The target is a bacterial protein containing an Activator of Hsp90 ATPase homologue 1/2-like C-terminal domain. The site considered here lies mostly on its β-strands, with a few loop residues alongside.

Target sequence: MLKIVEQSVHLPAGPDALYRMYLNPHEHAAITGSPVVRIAPEVGAEFWAFDGRIHGRILALSAGRQIVQSWRSFEWRPEDLDGTLVLVFSPDAGGGRIESCLVNAPDHLYEKLAANWPMRYWDPWRAYLSR

The starting design was a helical minibinder of 79 residues: MSEKEKLEEAIAEAVAKAALVELNNKRAKKFAWKIVDFAIEDGNKSALKGYAKQLRKLYKKHGNEKVKALLDKVEEALK

Each step made two substitutions in the best design so far and was judged against it. All structures and changes in binding came from computation, not measurement.

## Step 1: L20G and E41W

L20G in the binder's first helix and E41W in its second scored below the starting design. Neither design could be placed reliably on the target, so contacts cannot explain the result. Glycine generally destabilizes helices, which may have contributed.

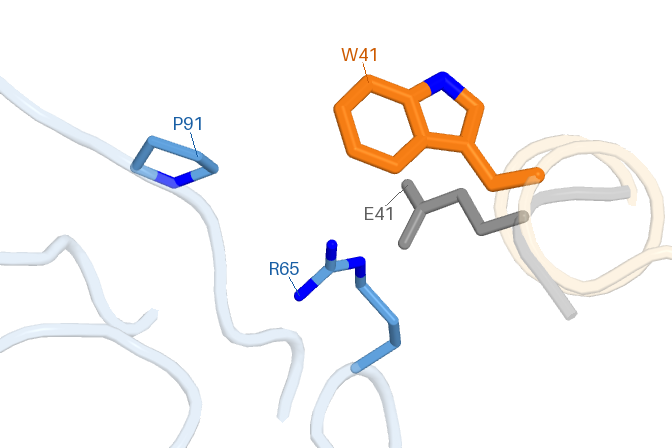
E41W near target Arg65 and Pro91, with the old binder laid onto the new pose, the old side chain gray, the new one orange and target residues blue. Throughout, dashed lines are the polar contacts of just the one model drawn; the description keeps to bonds found in a majority of the models.

## Step 2: L20V and I35H

Pairing L20V in helix 1 with I35H in helix 2 gave a poorer predicted binder. Its position on the target remained uncertain. Valine favors helices less than leucine does, and histidine is more polar than isoleucine, but either explanation is conjecture.

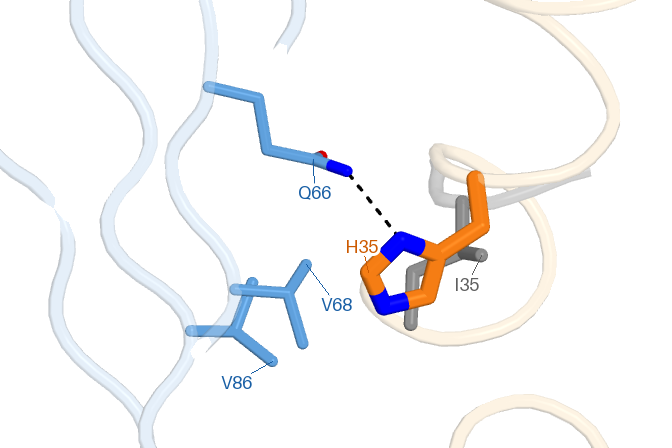
I35H beside target Gln66, Val68 and Val86.

## Step 3: I35S and F38Y

With I35S and F38Y, both in helix 2, computed binding went down. There was still no dependable interface to inspect. Both substitutions put hydroxyl groups at hydrophobic positions, possibly making that face of the helix harder to bury.

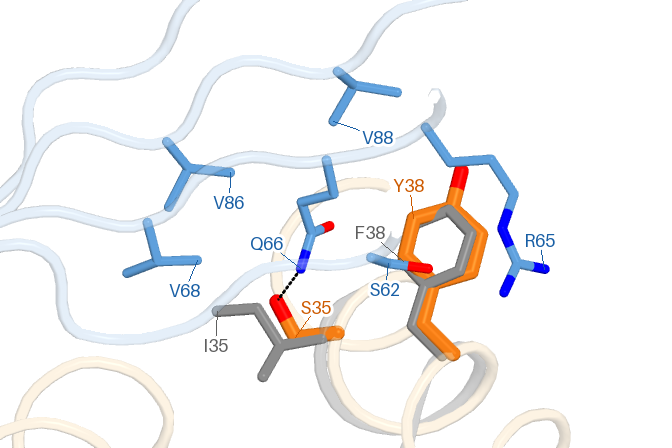
I35S and F38Y among target Ser62, Arg65, Gln66, Val68, Val86 and Val88.

## Step 4: F31K and K34Y

The helix 2 pair F31K and K34Y underperformed in silico. An aromatic ring and a positive charge effectively traded places across one helical turn, but no clear binding mode emerged to explain the loss. The starting design was kept.

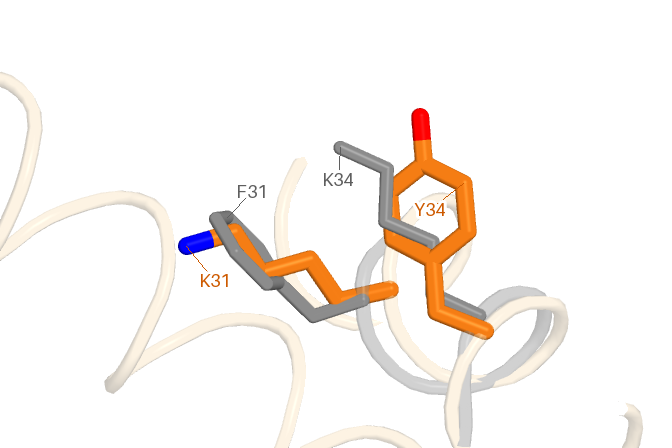
F31K and K34Y, with the old binder laid onto the new pose and no target residue near enough to draw.

## Step 5: I11Q and K61E

I11Q in helix 1 and K61E in helix 3 made a far better predicted binder. The design now adopted a well-defined position, in which binder Gln11 lay against target Leu59 and hydrogen-bonded to its backbone. Glutamine can do both because its methylene groups offer nonpolar surface while its amide reaches polar atoms.

Binder Glu61 made no lasting contact with the target, though the charge reversal could have acted through the binder's own fold. Neither substitution can take sole credit, and both were carried forward.

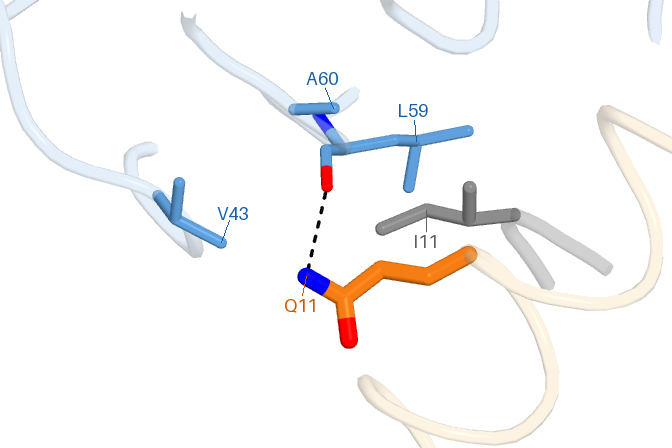
I11Q beside target Val43, Leu59 and Ala60.

## Step 6: E41Q and D42E

Together, E41Q and D42E in helix 2 were computed to be unfavorable. Binder Glu41 and Asp42 had each formed a salt bridge with target Arg65, and Asp42 had also hydrogen-bonded to target Ser62. Neutral Gln41 offered the arginine only a hydrogen bond, while the longer Glu42 merely grazed the serine. This patch seems to reward negative charge held at a particular distance.

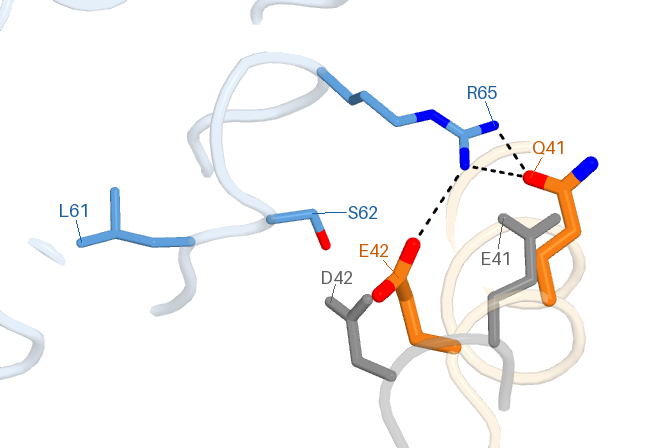
E41Q and D42E with target Leu61, Ser62 and Arg65.

## Step 7: R27K and I35D

R27K, in the loop after helix 1, and I35D in helix 2 sent computed binding sharply down. Binder Arg27 had only brushed target Glu6, whereas binder Ile35 had rested on target Val68. The variant could no longer be docked with confidence. Burying a carboxylate against valine is costly, making I35D the likelier cause.

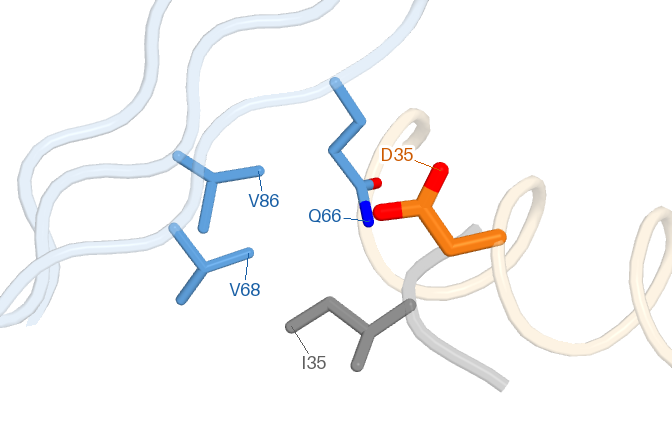
I35D near target Gln66, Val68 and Val86, with the variant laid onto the earlier design's pose.

## Step 8: Q11M and Y51V

Q11M in helix 1 with Y51V in helix 3 scored about level with the best design so far and was not kept. Binder Met11 leaned on target Ala60, giving up glutamine's packing and hydrogen bond at target Leu59. Binder Val51 lost the faint contact that tyrosine had made with target Ala60.

Elsewhere, binder Ala10 met target Leu59, while contacts with target Gly44, Asp82 and Val103 disappeared. The glutamine's hydrogen bond therefore appeared dispensable.

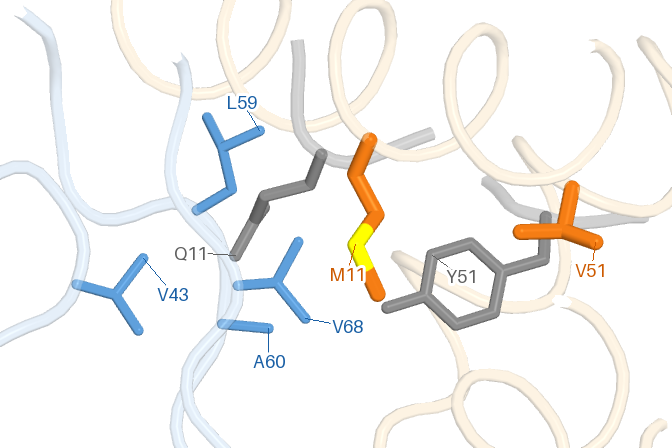
Q11M and Y51V with target Val43, Leu59, Ala60 and Val68.

## Step 9: K29R and I35N

The variant with K29R and I35N in helix 2 scored far below the best design so far. Binder Lys29 had lain against target Glu6 and hydrogen-bonded to it through the binder's backbone, and binder Ile35 had covered target Val68. Afterward, no reliable binding mode remained. Arginine could in principle keep a backbone bond, so suspicion again fell on a polar residue at position 35.

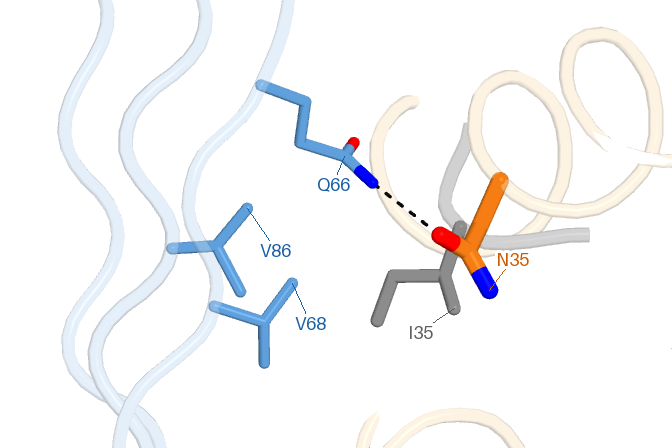
I35N beside target Gln66, Val68 and Val86.

## Step 10: V21A and E22A

Computed binding went up greatly with V21A and E22A in helix 1. Binder Val21 had contacted target Leu2, Ile4 and Val103, and Ala21 retained only Val103. Binder Glu22 had lacked a steady partner, and Ala22 just reached target Ile4.

Further along the helix, binder Ala14 and Val15 settled on target Leu59, and binder Ala18 on target Thr84, while contacts with target Leu2, Gly44 and Asp82 were lost. Binder Gln11 stayed against Leu59 without its hydrogen bond. Small, helix-favoring alanines plausibly let the helix seat differently against the strands. Both substitutions were carried forward.

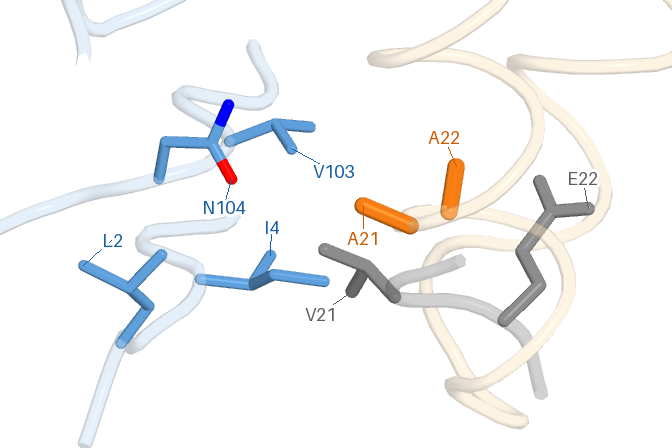
V21A and E22A with target Leu2, Ile4, Val103 and Asn104.

## Step 11: F38Q and D42E

F38Q and D42E in helix 2 produced a much poorer predicted binder. Binder Phe38 had spanned target Ser62, Arg65, Gln66 and Val88, and glutamine kept the polar partners but lost the valine. Binder Glu42 preserved the hydrogen bond to target Ser62 but, as in step 6, lacked the salt bridge to Arg65.

Binder Ile35 also left target Val68. New polar links from binder Lys34 to target Gln66 and Glu99 apparently could not make up for these losses.

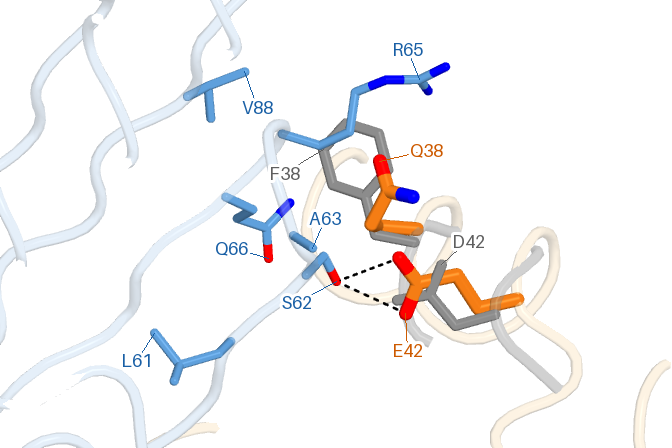
F38Q and D42E near target Ser62, Arg65, Gln66 and Val88.

## Step 12: A22L and K30F

A22L in helix 1 and K30F in helix 2 left computed binding essentially unchanged, and neither was adopted. Binder Leu22 exchanged a glancing contact with target Ile4 for packing against target Val103. Binder Phe30 lay against target Glu99 in place of lysine's salt bridge, and binder Lys34 came off target Val88. Either the salt bridge mattered little or the added packing offset its loss.

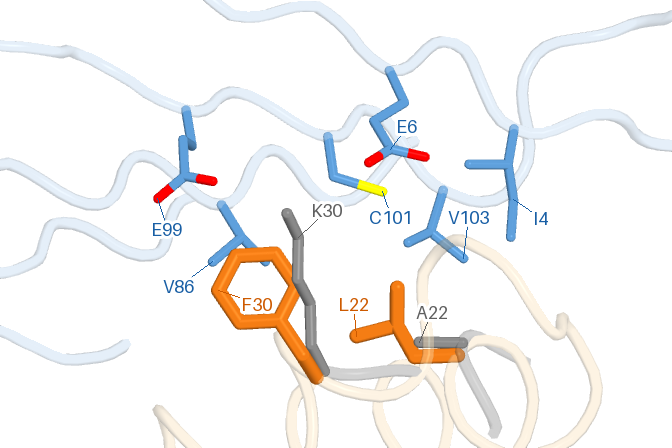
A22L and K30F near target Ile4, Glu6, Glu99 and Val103.

## Step 13: A18Q and D42N

Combining A18Q in helix 1 with D42N in helix 2 was computed to be strongly unfavorable. Binder residue 18 shifted from target Thr84 to Val86 and Val103, and binder Ala14 and Val15 left target Leu59. Earlier contacts with target Gly44, Asp82 and the Leu59 backbone returned, as though the added bulk had undone the reseating of step 10.

Uncharged binder Asn42 lost both the salt bridge to target Arg65 and the hydrogen bond to Ser62, only skimming that serine and Leu61. Binder Phe38 also lost target Val88, so either helix could have been responsible.

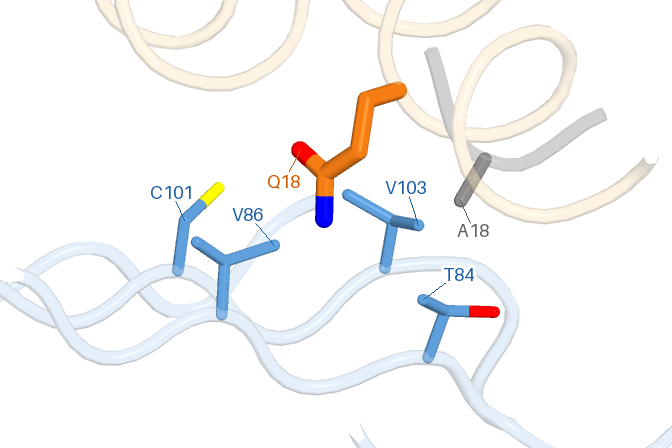
A18Q among target Thr84, Val86, Cys101 and Val103.

## Step 14: A18W and F31L

A18W in helix 1 with F31L in helix 2 underperformed the best design so far in silico. Binder Trp18 kept target Thr84, added Val86, Cys101 and Val103, and hydrogen-bonded to the cysteine's backbone. However, binder Phe31 had covered target Glu6, Val86, Val88, Glu99, Ser100 and Cys101, whereas leucine reached only Val88 and Glu99.

Binder Lys34 and Ile35 gained contacts with target Glu99 and Val86, respectively, but binder Ala14 and Val15 again left target Leu59, and binder Ala28 left target Ile4. A large side chain's local gains may come at the expense of the wider fit.

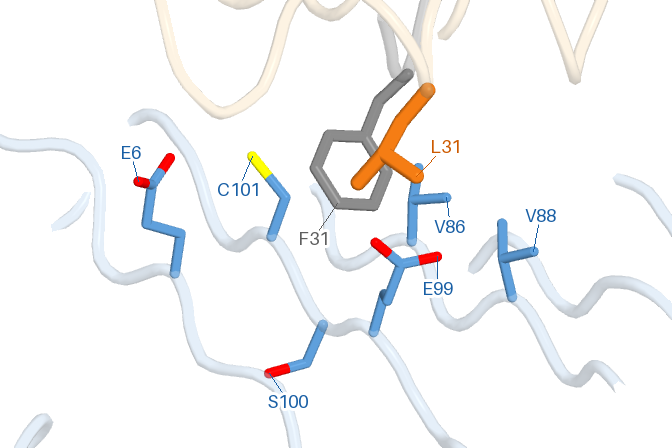
F31L among target Glu6, Val86, Val88, Glu99, Ser100 and Cys101.

## Step 15: V15A and K30E

After V15A in helix 1 and K30E in helix 2, computed binding went down steeply. Binder Val15 had pressed against target Leu59 and binder Lys30 had paired with target Glu99, but the variant had no trustworthy placement. Since step 12 tolerated losing that salt bridge, repulsion between the two glutamates, reduced packing at position 15, or both are more plausible causes.

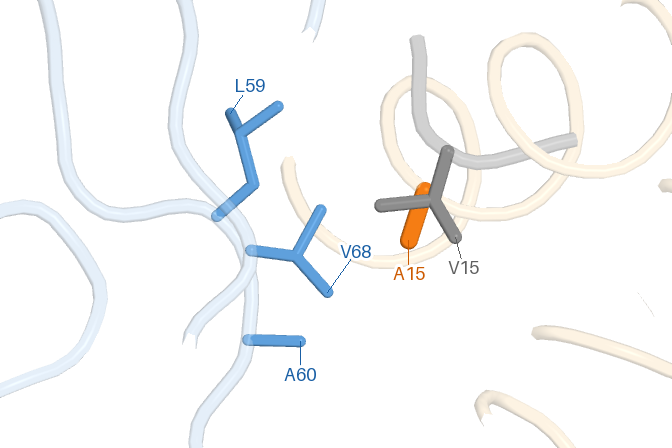
V15A beside target Leu59, Ala60 and Val68.

## Step 16: Q11L and A22S

Q11L and A22S, both in helix 1, scored far below the best design so far. Binder Leu11 kept target Leu59 and added Ala60 and Val68, while binder Ser22 lost alanine's light touch on target Ile4.

Near the start of the helix, binder Glu3 and Leu7 engaged target Arg57, and binder Ala10 met target Leu59. In its middle, Ala14, Val15 and Ala18 lost their partners. Branched leucine may have tilted the helix, or serine may have weakened it.

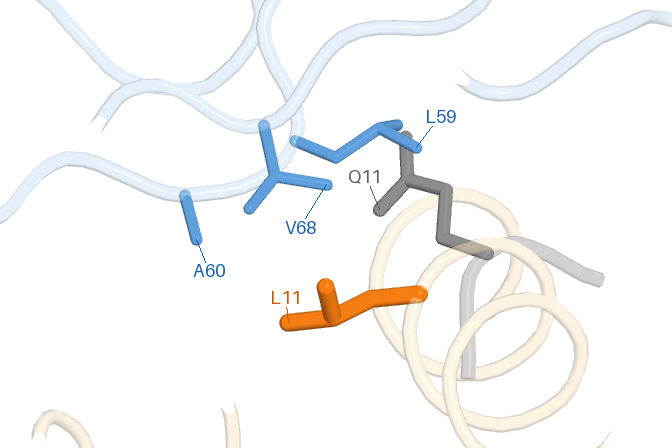
Q11L near target Leu59, Ala60 and Val68, with the old binder laid onto the new pose.

## The final design

The overall best came from step 10. It carried I11Q, V21A, E22A and K61E and was a far better predicted binder than the start, with a confidently modelled interface.

Final sequence: MSEKEKLEEAQAEAVAKAALAALNNKRAKKFAWKIVDFAIEDGNKSALKGYAKQLRKLYKEHGNEKVKALLDKVEEALK

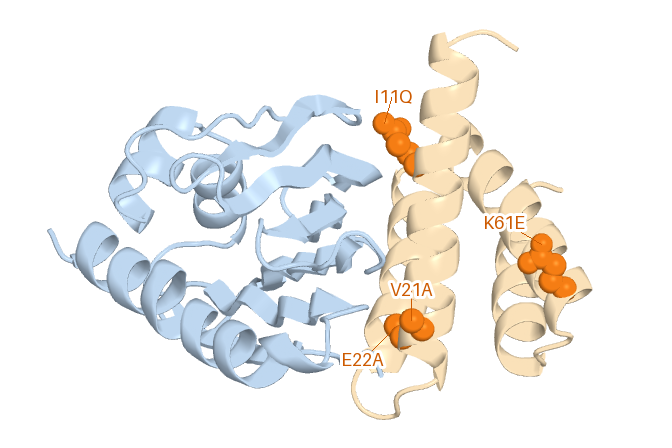
The whole final complex, with the target pale blue, the binder pale orange and side chains that differ from the start as orange spheres.

## What the target wants

Because substitutions came in pairs, preferences at single positions are inferences. On binder helix 2, the predictions favor a hydrophobic face: aromatic Phe31 over target Val86, Val88 and Cys101, aliphatic Ile35 on target Val68, and aromatic Phe38 reaching from target Arg65 to Val88. Beside it, they favor acidic binder Glu41 and Asp42 against target Arg65, with the short aspartate also bonding to target Ser62. Binder Arg27 and Lys30 complemented target Glu6 and Glu99, although the lysine appeared replaceable by phenylalanine.

On binder helix 1, they favor a compact surface: Ala14 and Val15 on target Leu59, Ala18 on target Thr84 and Ala21 on target Val103, with unbranched glutamine or perhaps methionine at position 11. They argue against polar replacements at binder positions 35 and 38, lengthening or neutralizing Asp42, negative charge at 30 and bulk at 18. Extra contacts that displaced the middle of helix 1 from target Leu59 did not pay off in predicted binding.